# Side-chain chemistry at a nanobody interface with a DUF6883 domain

The site on the DUF6883 domain-containing protein from Imperialibacter posed a mixed chemical problem. Its helices, strands and loops placed aromatic rings and small nonpolar residues beside a glutamate and exposed backbone, so a binder had to cover greasy surface while accommodating polar groups. All structures and outcomes described here were computed, and none was measured in a laboratory.

Target sequence: MKVIVEKEKITRYLLNTDHPDGSSKAYFFIKHGFQVNHWKAFENALLAHFEQFQSSNAQEITPFGLKYILTGYIETPNGESVLIKSVWFKEKEANFLKLVTAYPY

Starting nanobody (VHH): QVQLQESGGGLVQPGGSLRLSCAASGSTVRIGPMGWYRQAPGKQREQVATIAVAGFTNYADSVKGRFTISRDNAKNTVYLQMNSLKPEDTAVYYCNARLYLPGGREADSWGQGTQVTVSS

In silico complex, binder last:
Amino acid sequence: MKVIVEKEKITRYLLNTDHPDGSSKAYFFIKHGFQVNHWKAFENALLAHFEQFQSSNAQEITPFGLKYILTGYIETPNGESVLIKSVWFKEKEANFLKLVTAYPY
Amino acid sequence: QVQLQESGGGLVQPGGSLRLSCAASGSTVRIGPMGWYRQAPGKQREQVATIAVAGFTNYADSVKGRFTISRDNAKNTVYLQMNSLKPEDTAVYYCNARLYLPGGREADSWGQGTQVTVSS
């Protein structure tokens, strides 16, 4: 099963300080050294977080698919590891999980 | 419990090179960032270089451009390539691993150290 972090989720939401719903998340991640112009670094950190903590997930079945909620550390460019929650979603007929959101825990 | 085993230290002339290795073994805990610290006689232990699972690196200013840290995540092994060695690099080099523990806790594991001596 593929695990996907979309570029636009990072650039338009999680690292976008002007996003109406995500600005506090963006300030948090930027404070720890993530940069929108190096969005692949954040993608790699999120994928590593998923790989390390996927076995301790919580799952929710919905009419449209399966929601995964992970609690675990994300490694940051500043050398810190910080505890976050991340939410991932698999649509019913998809063969991949996509990141929905991530935030400090 | 995680055990860290360093190797690769020794005596080398100024301008020479050494490569340190450190393998982590044991334990079911998740291993996060790994790195190298050093301590010269009469001085405090200092960070030399660190590397995260995701590939982020940090170097002390005194070693930038001369030392390169890398890791093999499948083997939980970290490497330090040390080039253009100077007498001021003489120290005991310690491997460190950050451990992610249950309940959102973290701890450090340390190796026993390996001596690097840079002398004529």

Residues are numbered sequentially along each chain, without an antibody numbering scheme. In the starting model, the binder's CDR1 met target Q52, F53 and E75, CDR2 reached across E75 to the helix bearing A41 and A45, and CDR3 lay against Y73 and S81. Each mutant was made from the current lead, initially the starting design, and compared with it.

## 1. G32N+V53F+F56M

Against the current lead, G32N+V53F+F56M was predicted to lose on affinity. Binder G32 had only grazed the target, V53 had packed and backbone-bonded to target E75, and F56 had covered target F34, A41, A45, E75, T76 and P77. The mutant had no reliable pose, and any of its changes could have been responsible.

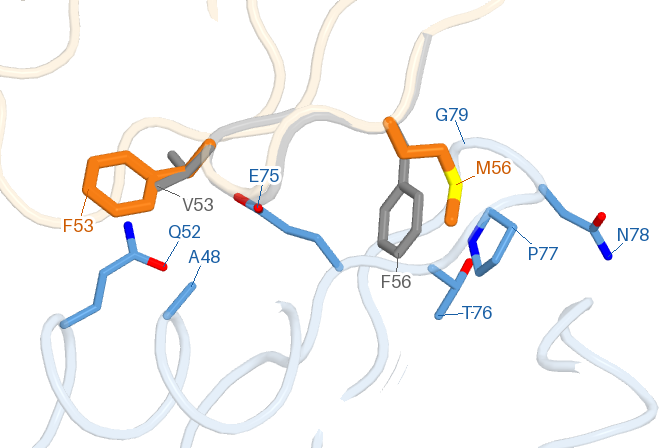
F56M and V53F, overlaid on the earlier pose near target Q52, E75 and P77, with old side chains gray, new ones orange and target residues blue. Dashes in these pictures mark polar contacts in a single prediction; the discussion ignores those that don't recur across predictions.

## 2. I31T+F56I

Predicted binding deteriorated after I31T+F56I, and the complex could not be modelled with confidence. Binder I31, in CDR1, had bonded to target Q52 through its backbone, which threonine could in principle also do. The likelier cost was at binder position 56, where branched isoleucine lacked phenylalanine's broad face, although the changes were not separated.

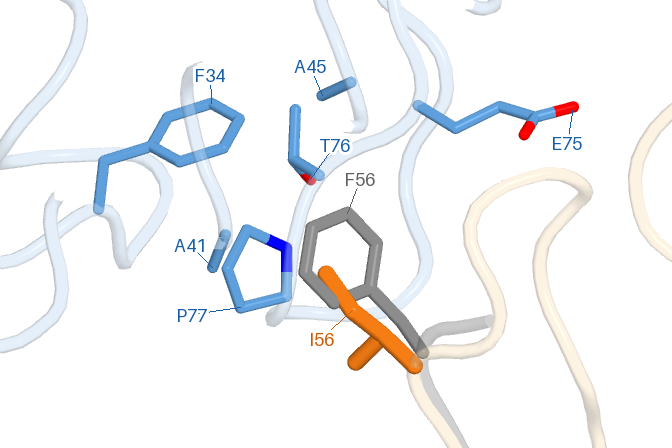
F56I, overlaid on the earlier pose beside target F34, A41, A45 and P77.

## 3. P33R

The modelled binding of P33R was judged worse than the current lead's. Binder P33, in CDR1, had packed against target E75. Arginine might seem a natural partner for glutamate, but no dependable pose emerged, and the contacts offered no explanation.

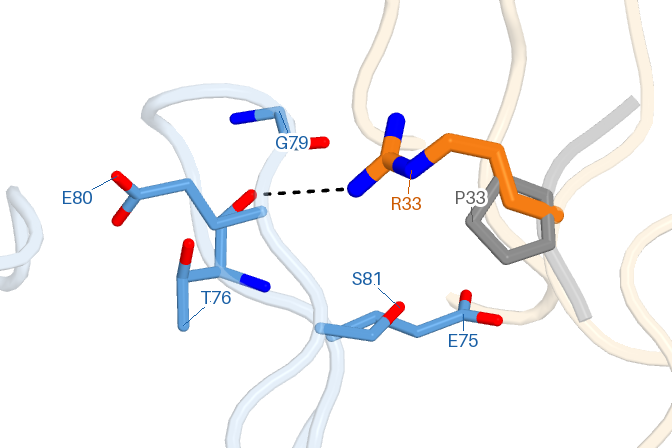
P33R beside target E75, G79 and S81.

## 4. A52S

For A52S, binding was expected to be weaker than the current lead's. The methyl group of binder A52, in CDR2, had rested on target E75. Serine added only a hydroxyl, yet the placement became uncertain for reasons the contacts did not reveal.

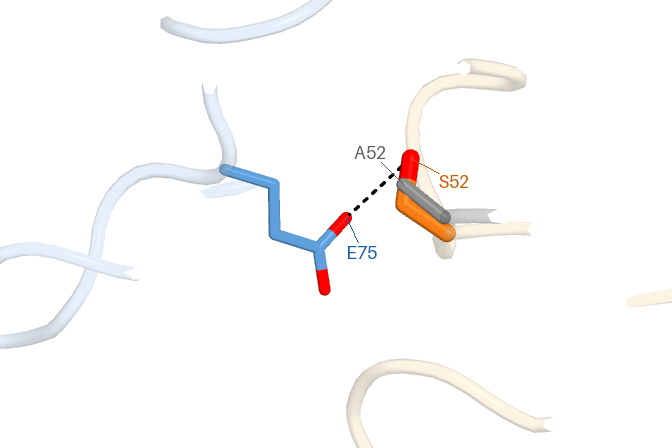
A52S beside target E75.

## 5. A52V+R105I

A52V+R105I lost to the current lead on predicted affinity and gave no trustworthy pose. Binder R105, in CDR3, had hardly reached target Y73, whereas A52 lay directly against target E75. Branched valine may have crowded that contact, but removal of the arginine could also have contributed.

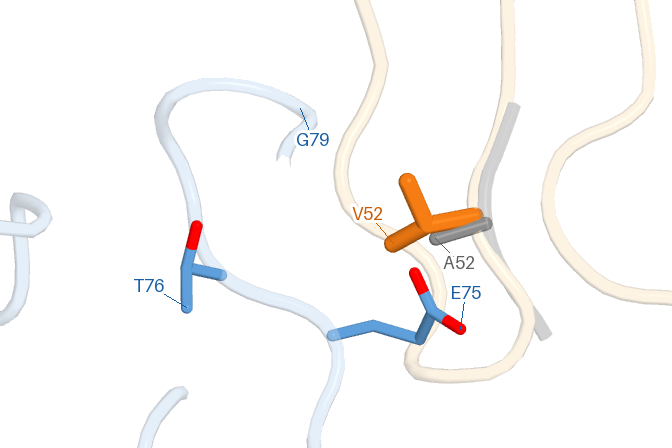
A52V near target E75, T76 and G79.

## 6. F56G

Computed binding declined after F56G, leaving the binder without a convincing placement. Glycine removed the entire ring that had bridged the target's A41/A45 helix and P77 loop. This isolated change suggested that burying the largely nonpolar patch helped to anchor CDR2, although added backbone flexibility may also have mattered.

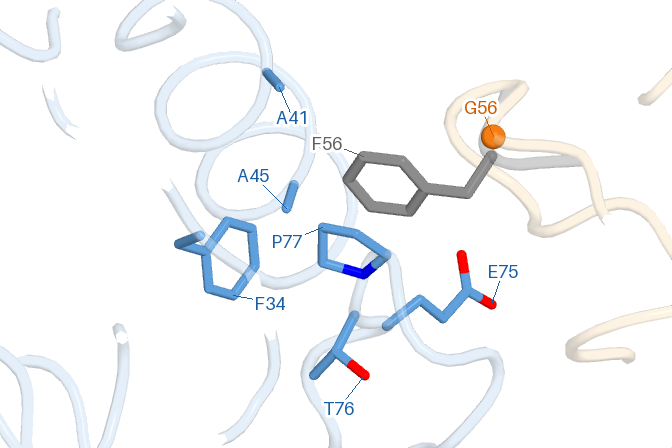
F56G, overlaid on the earlier pose among target F34, A41, A45 and P77.

## 7. R30N+F56M+Y100K

R30N+F56M+Y100K was judged a poorer binder than the current lead in the prediction. Binder R30 had packed on target Q52 and F53 and hydrogen-bonded to S55 and the Q52 backbone. Binder Y100 had packed among target Q52, F53, Y73 and S81, bonding to E75 and S81. Losing two aromatic rings together plausibly explained why no firm pose was found.

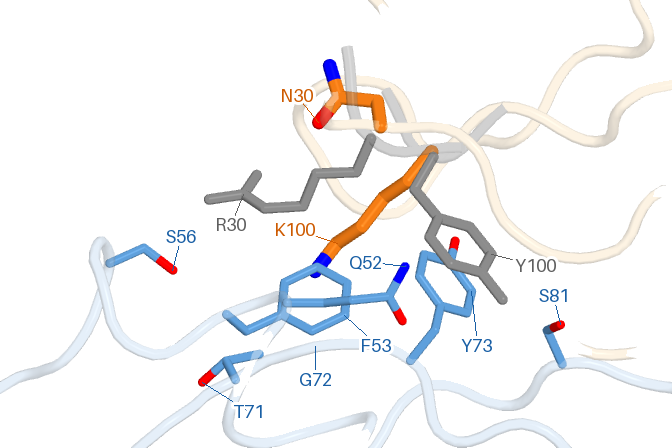
Y100K and R30N, overlaid on the earlier pose near target Q52, F53, Y73 and S81.

## 8. R30I+P33R

R30I+P33R was expected to bind more strongly than the current lead, and replaced it. Binder I30 kept the packing on target Q52 and F53 without arginine's hydrogen bonds. Binder R33 bonded through its backbone to target E75, packed on G79 and bonded to the backbone of T76 and G79. Binder A54 lost its contacts with target A45 and E75.

Unlike proline, residue 33 now had a backbone NH to donate. Because P33R alone had fared worse, however, R30I evidently made the difference in this background, perhaps by placing a nonpolar group against target F53.

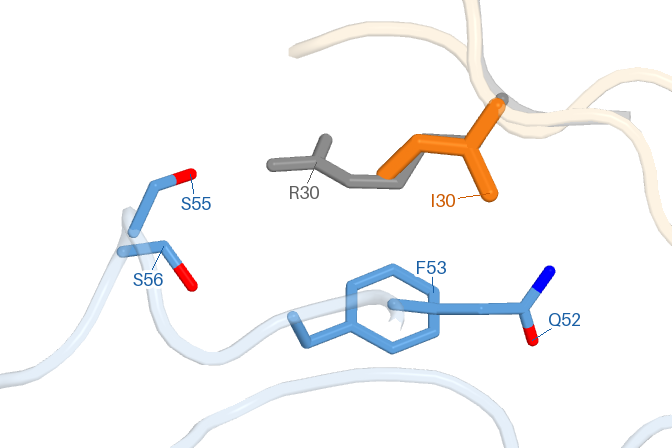
R30I beside target Q52, F53 and S55.

## 9. G104P

Against the current lead, G104P won on predicted affinity and was carried forward. Binder G104, in CDR3, had made a backbone hydrogen bond to target Y73, whereas proline packed on both Y73 and L83. Its ring probably suited these hydrophobic neighbors and may have stiffened the loop. Binder V53 ceased packing on target E75.

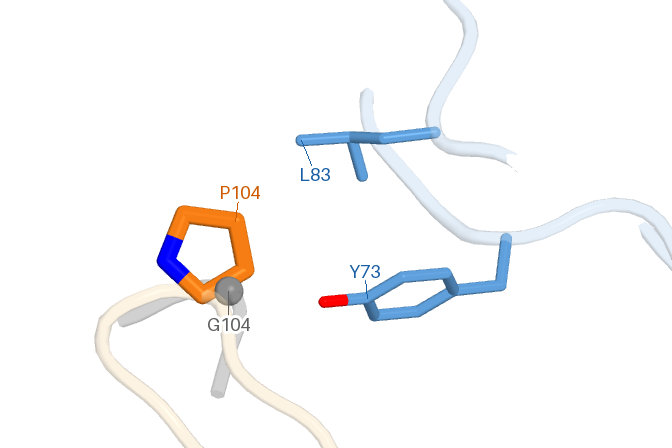
G104P beside target Y73 and L83.

## 10. R33K+R105E

Predicted binding deteriorated sharply after R33K+R105E, with no credible pose. In the current lead, binder R33 bonded to target E75, G79, E80 and S81, and the backbone of binder R105 bonded to target Y73. Lysine could not have reproduced arginine's branched network, while glutamate brought negative charge toward an already acidic site. Either might have been costly.

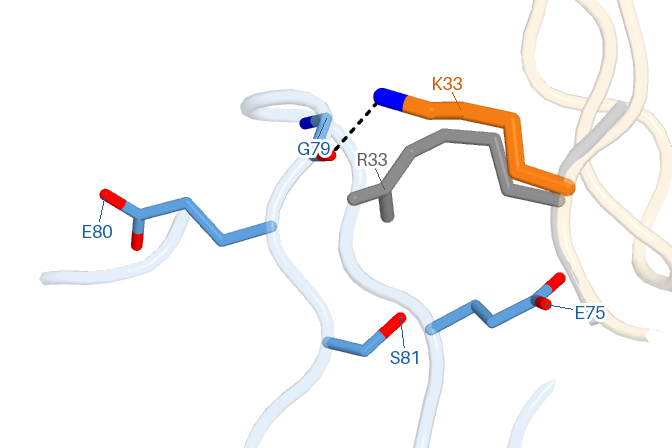
R33K near target E75, G79, E80 and S81.

## 11. R33H+Y100F

The modelled binding of R33H+Y100F was judged better, making it the current lead. Binder H33 retained only the backbone bond to target E75. Binder F100 preserved the packing on target F53, Y73, E75 and S81 but gave up tyrosine's hydrogen bonds to the last two. Those side-chain bonds thus appeared dispensable, perhaps because they scarcely repaid the cost of shedding water. Neither change could be credited alone.

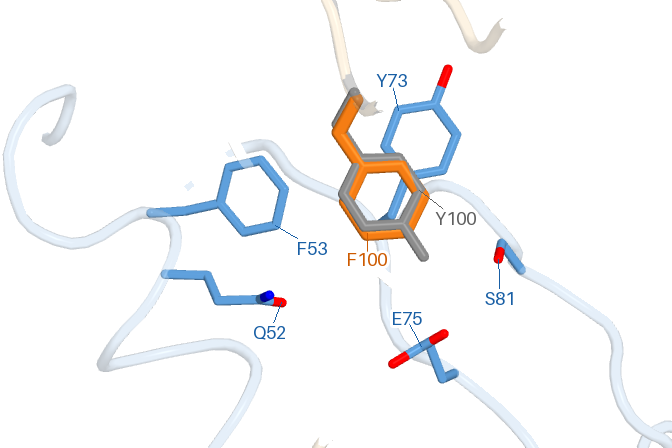
Y100F among target F53, Y73, E75 and S81.

## 12. I31P

For I31P, binding was expected to be far weaker than the current lead's, and the pose was unresolved. Binder I31 had engaged target Q52 through a backbone hydrogen bond. Proline lacks an amide hydrogen and restricts backbone angles, so it may have broken that bond or distorted CDR1.

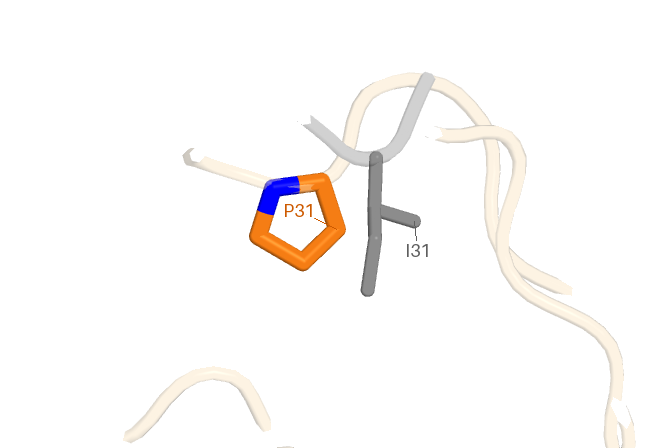
I31P, with no target residue near enough to be drawn.

## 13. A54S

A54S lost heavily to the current lead on predicted affinity. Binder A54, in CDR2, had by then settled against target N44, and the serine mutant could not be placed reliably. That lone contact did not explain so large a response to one hydroxyl.

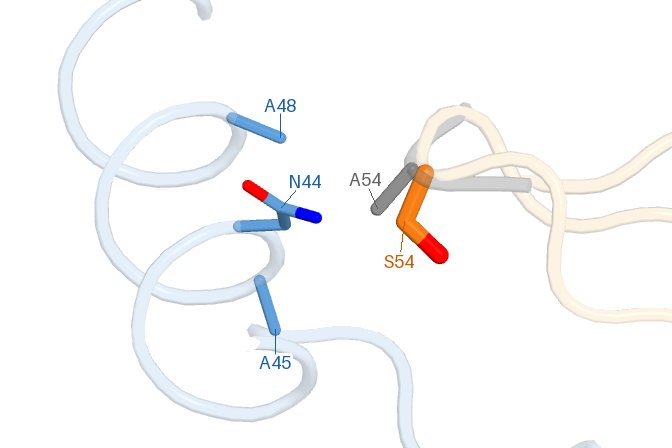
A54S, overlaid on the earlier pose near target N44, A45 and A48.

## 14. V53N+F56R

Computed binding fell steeply after V53N+F56R, and no secure pose remained. Asparagine could in principle have kept binder V53's backbone bond to target E75. Arginine at binder position 56, however, brought a charge to the mostly nonpolar patch around target F34, A41 and A45, making it the more likely, though unproven, cause.

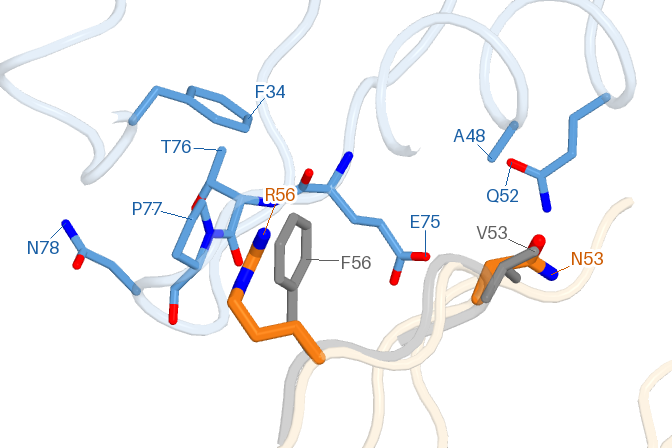
F56R and V53N, overlaid on the earlier pose near target F34, Q52, E75 and P77.

## 15. A52S+A54S+E106I

A52S+A54S+E106I was judged superior in predicted binding and became the current lead. Binder S52 and S54 packed on target E75 and N44, as the alanines had. Binder I106, in CDR3, kept glutamate's packing on target Y73 but lost its hydrogen bond to S81.

Each serine had been unfavorable alone, A52S in an earlier background. Replacing a charge with a hydrophobic group beside target Y73 may have compensated, but E106I was never isolated, and the serines may have acted differently together.

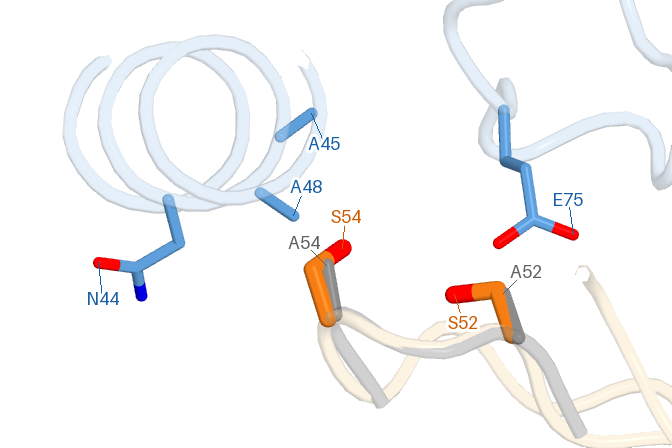
A54S and A52S near target N44, A45, A48 and E75.

## 16. S54Q+F100Y

S54Q+F100Y was expected to bind more weakly than the current lead. Binder Q54 added packing on target A45 and a bond to the E75 backbone, while binder Y100 regained hydrogen bonds to target E75 and S81. Binder H33 and V53 also gained packing, on target G79 and E75 respectively. The richer contacts brought no advantage, possibly because burying the added polar groups cost more than their bonds returned.

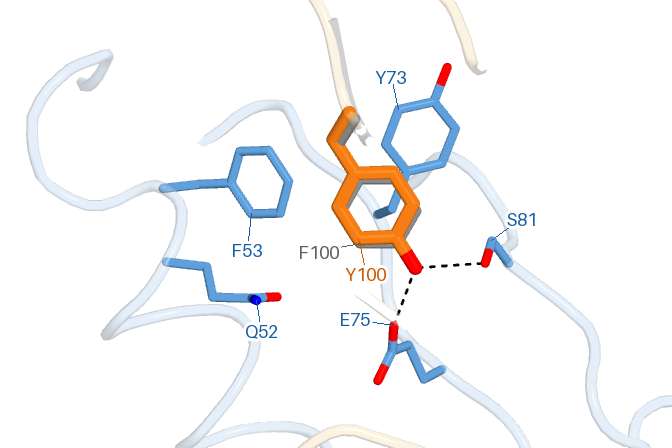
F100Y among target F53, Y73, E75 and S81.

## 17. I31S+F56M+N58T

Against the current lead, I31S+F56M+N58T lost by a wide margin on predicted affinity and lacked a well-defined pose. The changes altered binder I31, which bonded to target Q52, removed the F56 ring, and shortened binder N58, which bonded to the backbone of target P77. Their effects were inseparable, but the outcome matched the direction of every other replacement of F56.

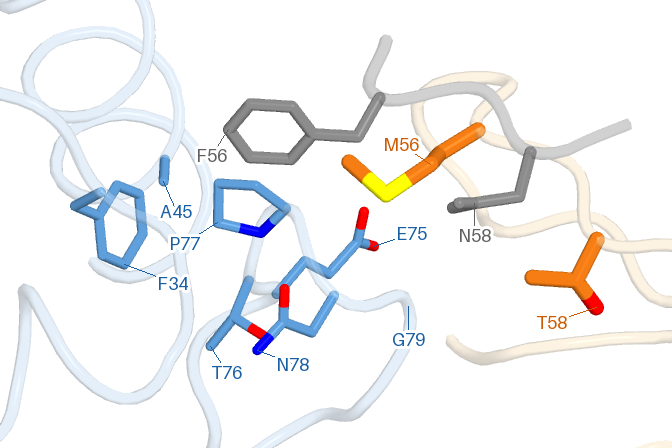
F56M and N58T near target F34, A45, P77 and N78.

## 18. I30M

Predicted binding remained comparable after I30M, and the current lead was retained. Methionine packed on target Q52 but lost isoleucine's contact with F53. Binder F100 gained packing on target Q52, while binder P104 lost it on L83. These small exchanges apparently balanced, suggesting that position 30 tolerated either hydrophobic shape.

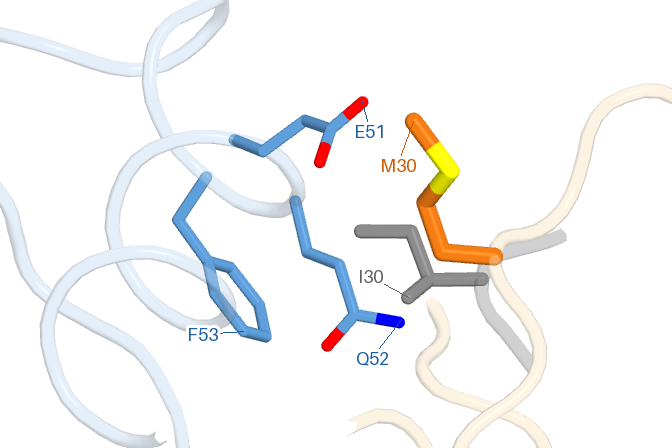
I30M near target E51, Q52 and F53.

## The resulting design and the demands of the site

The best design overall was mutant 15, which differed from the start by R30I+P33H+A52S+A54S+Y100F+G104P+E106I. Its interface was modelled with confidence, and its predicted binding was far better than the starting design's.

Final sequence: QVQLQESGGGLVQPGGSLRLSCAASGSTVIIGHMGWYRQAPGKQREQVATISVSGFTNYADSVKGRFTISRDNAKNTVYLQMNSLKPEDTAVYYCNARLFLPGPRIADSWGQGTQVTVSS

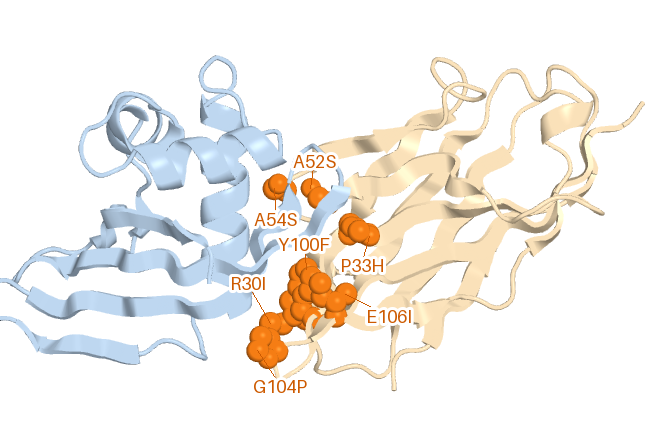
The whole final complex, with the target pale blue, the binder pale orange and side chains that differ from the start as orange spheres.

The predictions favored two aromatic anchors on the binder: F56 against target F34, A41, A45 and P77, and F100 among target F53, Y73, E75 and S81. They favored hydrophobic support around these, with isoleucine or methionine at binder position 30 beside target Q52, proline at 104 against Y73 and L83, and isoleucine at 106 against Y73. Of these gains, only the proline's was shown by a single change to a lead.

The favored polar contacts all involved backbone. Binder I31, H33, V53 and R105 used theirs to engage target Q52, E75 and Y73, while binder N58 bonded to that of target P77. Small residues suited binder positions 52 and 54, although serine was favored only when both were introduced with I106.

The predictions argued against replacing binder F56, placing proline at position 31, or adding polar side chains merely to multiply hydrogen bonds. They also cautioned against assuming that a change would behave alike alone and in combination.